A tryptophan stands on a helix at the edge of this site, broad, flat and mostly greasy, and any binder that settles here has to decide what to lay against it. It belongs to a bacterial DUF1795 domain-containing protein, whose name marks it as a domain of unknown function.

The target sequence: MPSVKATVLFSNQRIKIVPPPLPLNCQLDGGHLLVEPHREFSSRIYASAEEAIQLMAATMLAGQALTQVLKVEEINYQEMANWQLAQGNAKRMQIHVFGRSAVQRYQTRGESIRFFARDHPIYTSVYQPLSTEIVLQLWQAIEQQLQHQPFRKLMA

The binder is a 65-residue minibinder, and the first parent is this design: MDEAESLNIVFEIVRRVYKKYKDLRDVVKQLKKLRKGSKKNSTIYNALKFFIKEVKKEIKEEDKK

Computed backbone of the complex, before any changes:
Amino acid sequence: MPSVKATVLFSNQRIKIVPPPLPLNCQLDGGHLLVEPHREFSSRIYASAEEAIQLMAATMLAGQALTQVLKVEEINYQEMANWQLAQGNAKRMQIHVFGRSAVQRYQTRGESIRFFARDHPIYTSVYQPLSTEIVLQLWQAIEQQLQHQPFRKLMA
Amino acid sequence: MDEAESLNIVFEIVRRVYKKYKDLRDVVKQLKKLRKGSKKNSTIYNALKFFIKEVKKEIKEEDKK
């Protein structure tokens, strides 16, 4: 499978945080980050204890960054490894971190986040990925938060 | 070089510069030197410009106290 270079907002030995190039939630609606273990496995139920701790801390870090930078009202977390099957890939664990904005341009904040078919043109033609300026701000927010107690475990 | 590679390079640069220099004014000086050596309006140039502005904000906040 071809490797696509991604912007890396955070990486350590076990996990990374990246913005997806084709987000499932528009920047205007609160944005979308991915938390991914480096080791390939199909579900969190197969994570080691240390990986589970790291994944939880990284999802919190990603959610706090979205809140600080995009001023979102809530964060939703979803694990949808089976979506890889629609792309012809094996299932792979990753945690989707969605901001839920009061702007509500394409998503109603009080409802479950809505997904369309994987090939739906809304993802390529309508949704805005995180702008470069927002990505820079997210990186900075993450770096600042890593100095605080709950995230020191990610520093190793 | 694509945008992701450029941003990842700048992120590494910023970490190293903050680690090396204790005085934020020296951080600004070093980031400006690196920006001057970058192609104008490139992703690297514009990302360094962003961080220079942010460090200057940090200096102003420290000068308040």

The tryptophan is the target's W139. Around it on the same helical surface lie the target's T132, V135, L136, Q137, Q140 and E143, and beside them runs a loop, K5 to V8. The binder meets this surface with two helices. From its helix 1, F11, V14 and R15 all rest on the target's W139, with R15 also forming a salt bridge to E143. Further up the same helix, L7 sits on the target's T7 and T132, N8 hydrogen-bonds to the loop backbone at A6 and V8, E3 hydrogen-bonds to T132, A4 lies on A6 and T7, and E5 pairs its charge with K5. From helix 3, A47, F50 and F51 cover the target's L136, F50 also reaching Q137 and F51 reaching W139, while E54 lies along Q140. Every structure here is computed, and every effect on binding is a reasonable guess from a structure prediction model, not a measurement.

Each variant below is made from the parent, the best design so far, and replaces it only if it is predicted to bind better.

Start away from the interface, with L24→P in the binder's helix 2. This mutation yields a binder that, compared to the parent, is predicted to grip the target about as firmly, so the parent stays. L24 has no steady contact with the target, and neither does P24. A few contacts shift elsewhere: the binder's Y18 now reaches the target's W139 and Q140, and F51 takes over from E54 against Q140. A residue this remote has little direct say in binding, which probably explains the flat result.

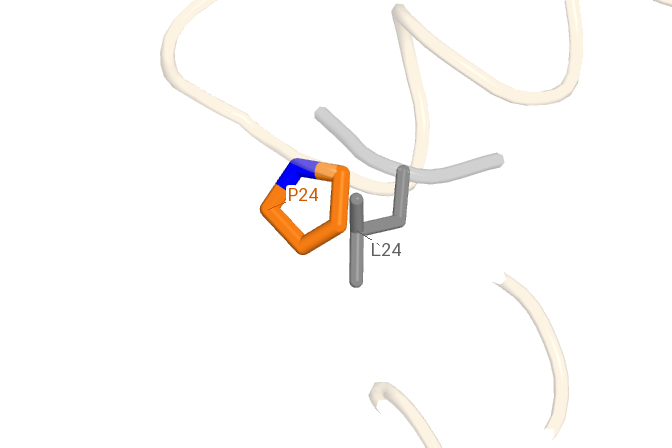
L24→P in close-up, with the old side chain gray, the new one orange and target residues blue; none of the target is close enough to be drawn. In every panel, a dashed line is a polar contact in that particular model; the text goes by what most predictions agree on, which may be fewer bonds.

The next variant combines three mutations, A4→P and V17→A in helix 1 and E54→S in helix 3. Predicted binding to the target after this trio: about unchanged, tentatively. The parent is kept. P4 still covers the target's A6 and T7 and adds K5, though E5 no longer lies against that lysine. Position 17 touches nothing before or after. S54 trades E54's packing on the target's Q140 for a hydrogen bond to it. The likely reading is that one polar contact stands in for another, but the three changes are not separated here.

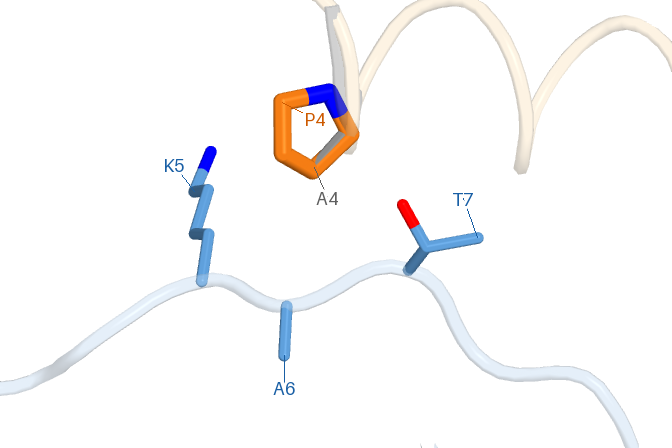
A4→P in close-up, with the target's K5, A6 and T7.

Now take A4→P by itself. All told, the A4→P variant is predicted to bind the target about the same as the parent, which remains in place. P4 again spans the target's K5, A6 and T7, where A4 covers only the last two, and the binder's E3 now lies against T132 as well. The added contact is probably too small to matter much: proline is only a little larger than alanine.

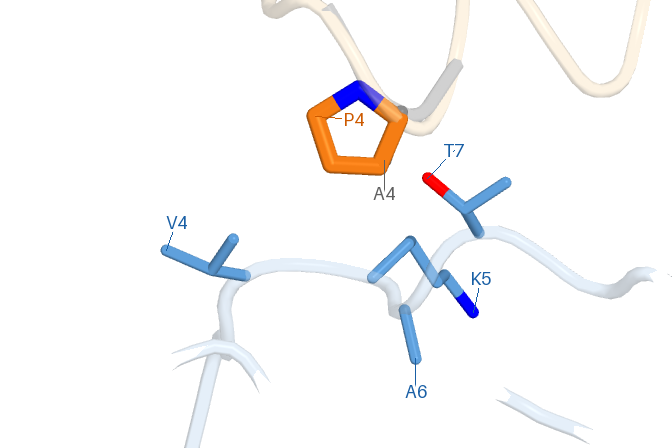
A4→P alone in close-up, with the target's V4, K5, A6 and T7.

Another trio follows: A4→G and E5→D in helix 1, F50→Y in helix 3. Together they leave the predicted hold of the binder on the target, versus the parent, looser, and they are dropped. G4 makes only marginal contact with the target's K5 and T7. D5 still lies by K5 but loses the salt bridge, and Y50 keeps L136 and Q137 while gaining a hydrogen bond to Q140. The shorter side chains at 4 and 5 may cost contact with the loop, though nothing here isolates any of the three.

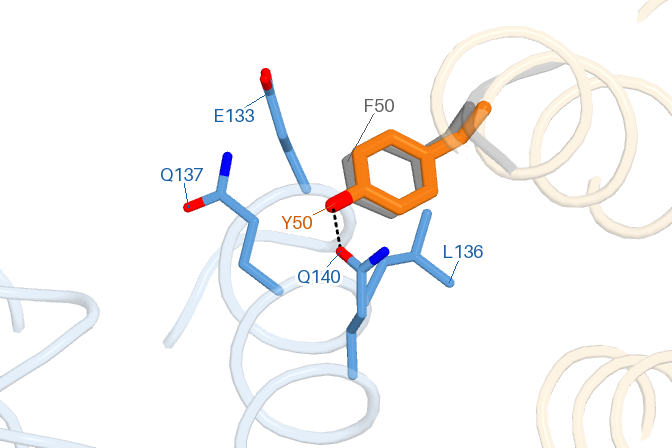
F50→Y in close-up, with the target's E133, L136, Q137 and Q140.

Under the target's W139 sits V14, and the next mutation is V14→L. Should it be adopted, the target is predicted to be held more weakly, so the parent stands. The contact is the same on paper: V14 lies on W139, and so does L14. The contacts therefore don't explain the loss; leucine's extra bulk may simply fit less well.

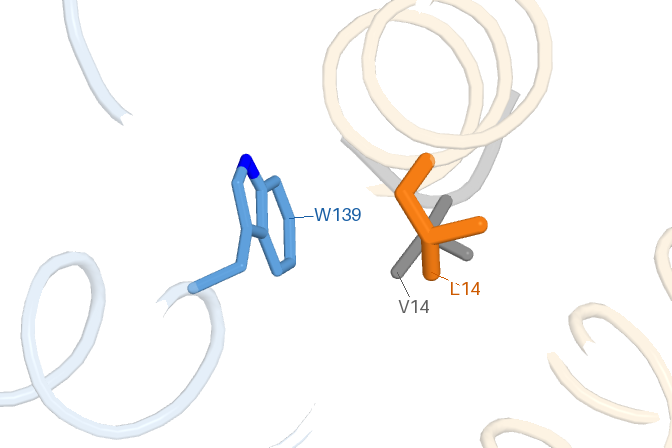
V14→L in close-up, with the target's W139.

N8→L swaps a polar side chain facing the loop for a greasy one. It yields a binder that, compared to the parent, is predicted to grip the target less firmly, and it is not kept. N8 hydrogen-bonds to the backbone of the target's A6 and V8 and rests on T7; L8 only rests on V8, and F11 loses its touch on T7. Leucine cannot make hydrogen bonds through its side chain, so the loop's polar backbone probably goes unanswered.

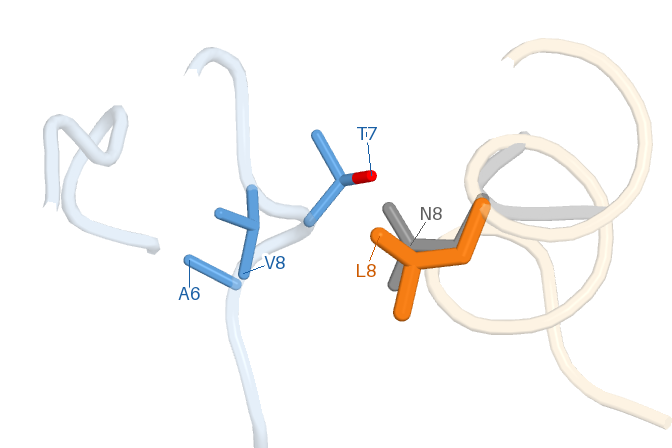
N8→L in close-up, with the target's A6, T7 and V8.

Three contact residues change at once in the next variant: E3→K, F50→Y and F51→Y. Predicted binding to the target after these mutations: greatly reduced, tentatively, and the parent stays. In the parent, E3 hydrogen-bonds to T132 while the two phenylalanines cover L136, Q137 and W139. In the variant the model finds no binding arrangement it trusts, so there are no new contacts to read. Adding hydroxyls to two greasy contacts may be part of the problem, but the blame can't be divided.

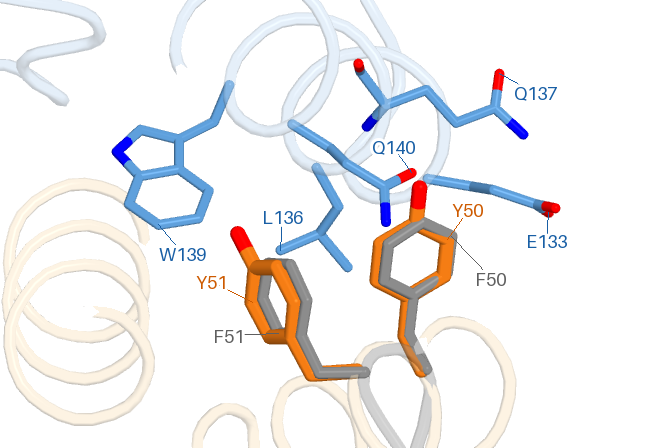
F50→Y and F51→Y in close-up, laid onto the earlier design's pose, with the target's E133, L136, Q137, W139 and Q140.

L7→H changes one residue in the middle of helix 1's contact face. All told, the L7→H variant is predicted to bind the target far more weakly, and the parent is retained. L7 lies on the target's T7 and T132, bridging loop and helix. With H7 the model no longer commits to a way of docking. Histidine is more polar than leucine, and probably a poor replacement in a spot that a greasy side chain fills.

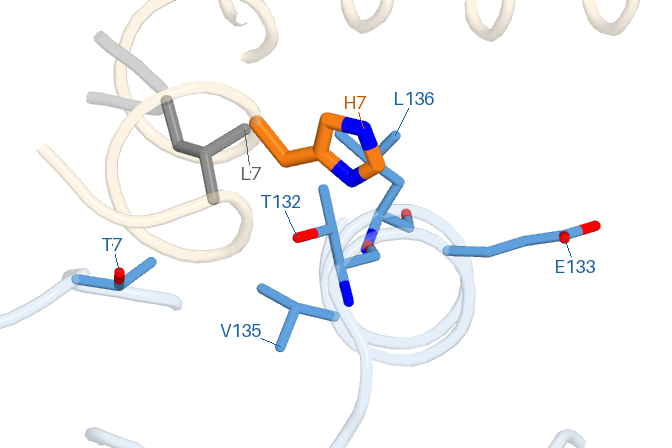
L7→H in close-up, laid onto the earlier design's pose, with the target's T7, T132, E133, V135 and L136.

Y18→R sits further along helix 1. This mutation leaves the predicted hold of the binder on the target, versus the parent, tighter, and the variant carrying R18 becomes the new parent. Neither Y18 nor R18 has a steady contact with the target, so the contacts don't explain the gain.

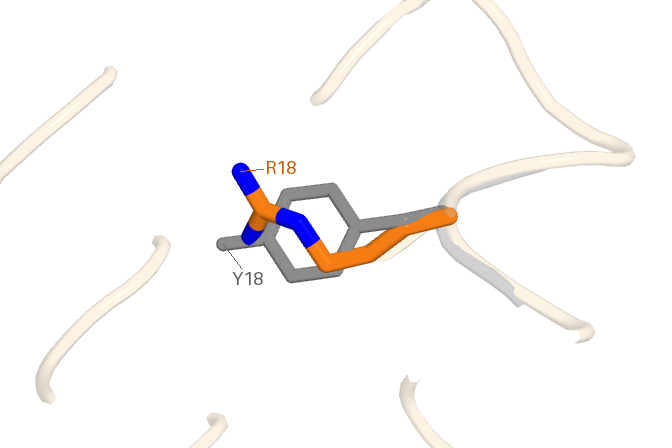
Y18→R in close-up, with no target residue close enough to be drawn.

With R18 in place, E54→S is tried alone. Should it be adopted, the target is predicted to be held about equally tightly, so the parent is unchanged. In this parent, E54 both hydrogen-bonds to the target's Q140 and lies against it; S54 keeps just the hydrogen bond. That shared polar link is probably enough to hold the result level.

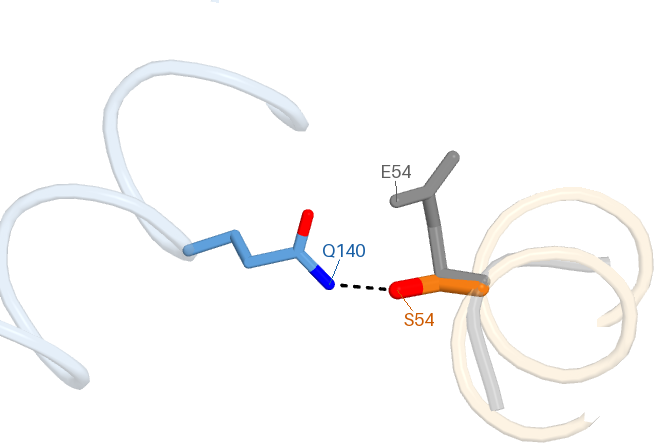
E54→S in close-up, with the target's Q140.

A4→P returns, now alongside E12→S and I13→K, all in helix 1. The trio yields a binder that, compared to the parent, is predicted to grip the target more firmly, and it becomes the new parent. P4 once more covers the target's K5, A6 and T7, and E3 adds packing on T132. Positions 12 and 13 have no steady contact before or after. A4→P alone made little difference in the earlier parent, so the gain may depend on the other two or on the combination; the contacts don't say which.

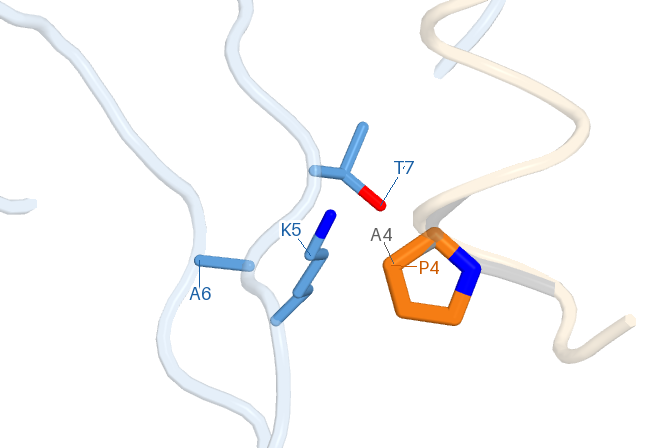
A4→P in close-up, with the target's K5, A6 and T7.

The next variant carries E3→S, A47→Y and F51→M. Predicted binding to the target after these mutations: greatly reduced, tentatively, and the parent holds. There, E3 bonds to and rests on T132, A47 lies on L136, and F51 spans L136 and W139. The variant has no docking the model will vouch for. A tyrosine where small A47 sits close to the target may be too bulky, though the three changes can't be told apart.

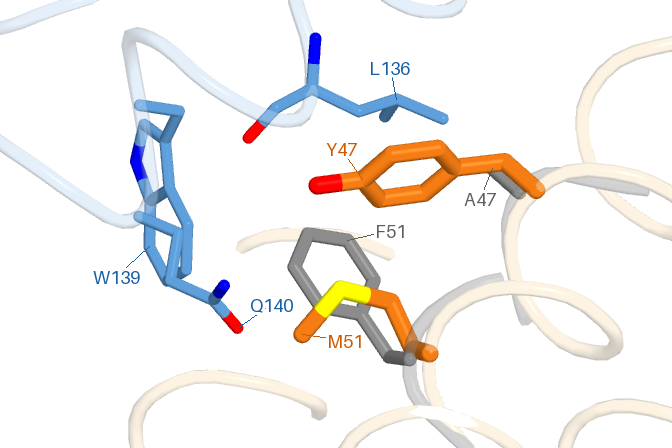
A47→Y and F51→M in close-up, laid onto the earlier design's pose, with the target's L136, W139 and Q140.

L7→P, F11→L and E54→D come next. All told, this variant is predicted to bind the target far more weakly, and it is set aside. The parent's L7 touches T7 and T132, F11 reaches T7, L136 and W139, and E54 engages Q140. None of this can be traced in the variant, whose placement is unreliable. Proline tends to disrupt a helix when placed within it, a plausible cause that remains tangled with the other two.

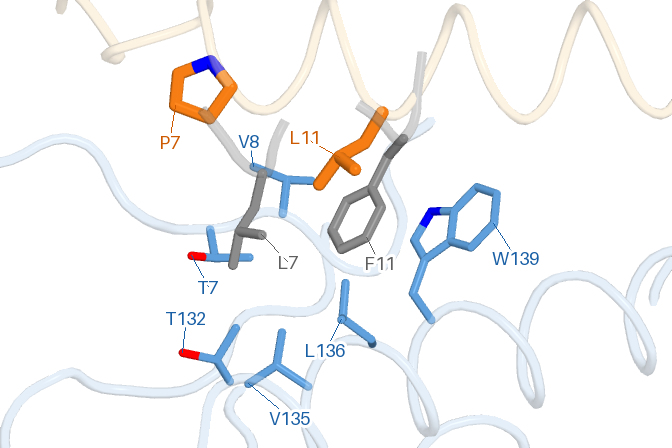
L7→P and F11→L in close-up, laid onto the earlier design's pose, with the target's T7, V8, T132, V135, L136 and W139.

F51→H keeps an aromatic ring but makes it smaller and more polar. It leaves the predicted hold of the binder on the target, versus the parent, looser, so F51 stays. H51 still lies on W139 but gives up L136, while R15 leaves W139 and E54 loses its hydrogen bond to Q140. The greasy L136 probably suits phenylalanine better than histidine.

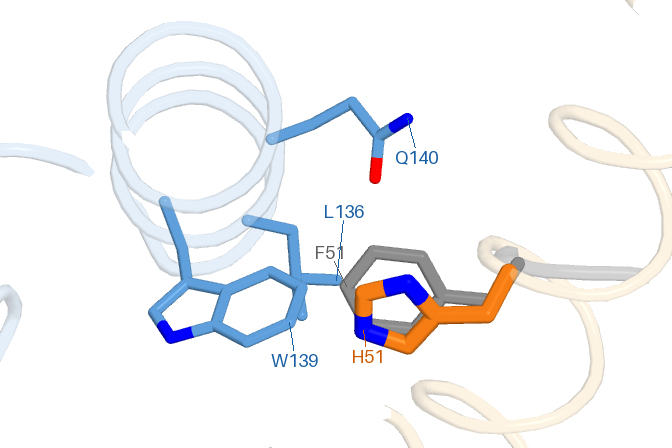
F51→H in close-up, with the target's L136, W139 and Q140.

Three mutations toward branched, greasy side chains follow: L7→I, A47→I and E54→V. Should they be adopted, the target is predicted to be held much more weakly, and the parent remains. I7 only grazes T7, T132 and L136, and F11 loses T7. I47 still rests on L136. V54 lies against Q140 without the hydrogen bond, which E58 now makes instead. The weakened contact at 7 suggests that isoleucine's shape fits poorly there, but the trio is not taken apart.

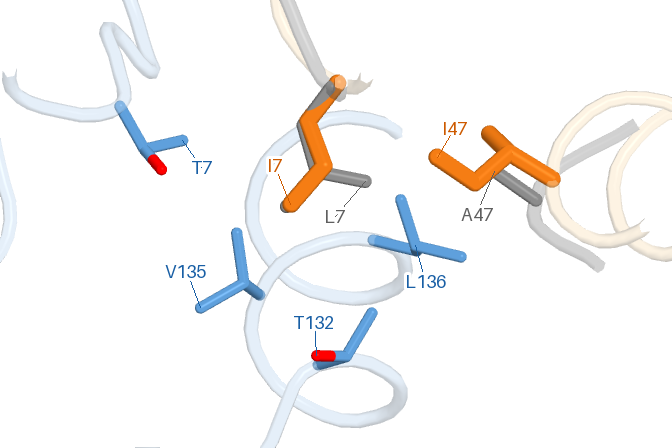
L7→I and A47→I in close-up, with the target's T7, T132, V135 and L136.

F51→L removes the ring altogether. It yields a binder that, compared to the parent, is predicted to grip the target far less firmly, and it is rejected. L51 touches W139 but not L136; R15 again leaves W139, and E54 again drops its hydrogen bond to Q140. F11 picks up V135 and E58 bonds to Q140, without rescuing the prediction. Leucine is probably too small to span both target residues.

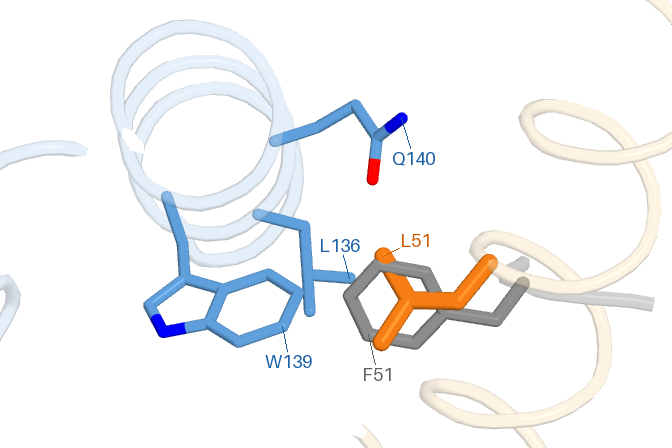
F51→L in close-up, with the target's L136, W139 and Q140.

At the neighboring phenylalanine, F50→M exchanges a flat ring for a flexible chain. Predicted binding to the target after this mutation: greatly reduced, tentatively, and the parent is kept. M50 holds L136 but swaps Q137 for E133. Further off, E3 loses its packing on T132, and E54 loses its contacts with Q140. Methionine, though greasy, probably can't replace the ring's broad face.

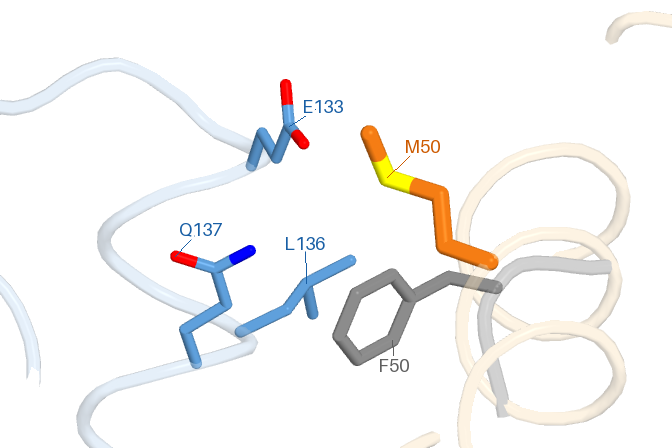
F50→M in close-up, with the target's E133, L136 and Q137.

The best design overall is therefore the parent that carries Y18→R, A4→P, E12→S and I13→K, predicted to bind far better than the starting design: MDEPESLNIVFSKVRRVRKKYKDLRDVVKQLKKLRKGSKKNSTIYNALKFFIKEVKKEIKEEDKK

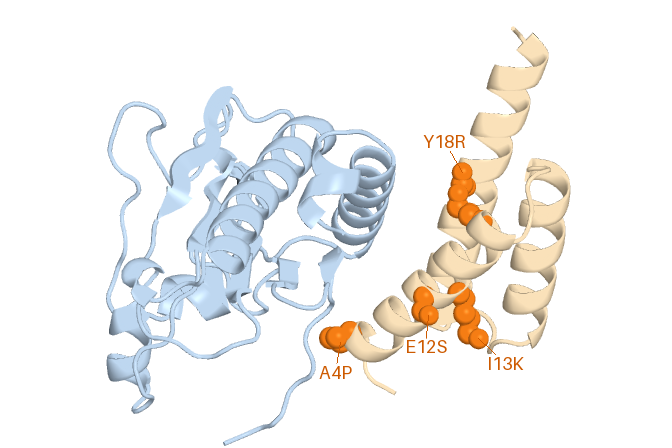
The whole final complex, with the target pale blue, the binder pale orange and the side chains that differ from the start as orange spheres.

What this target wants, as far as the predictions go, is a greasy, well-fitted center with polar contacts around it. They favor phenylalanine at 50 and 51, over the target's L136, Q137 and W139: methionine at 50, and histidine or leucine at 51, each lose ground alone, and tyrosine fares badly at both, though only in company. They favor leucine at 7, where histidine alone is very costly and proline and isoleucine appear only in losing combinations. Valine at 14 is preferred to leucine against W139. F11 and a small A47 look worth keeping, but their replacements are never tested alone.

Around that center, the predictions favor asparagine at 8 to answer the loop backbone, and a side chain at 54 that can hydrogen-bond to Q140, with glutamate and serine about equal. E3 and E5 match T132 and K5 sensibly, yet the evidence for them comes only from mixed variants, and R15, paired with E143, is never changed. Proline at 4 is tolerated near the start of helix 1. Away from the contacts, arginine at 18 is favored, and serine at 12 with lysine at 13 belongs to a winning combination, for reasons the contacts leave open. What to avoid is trimming or adding polarity to the phenylalanines, and putting a greasy side chain where the loop wants a hydrogen bond.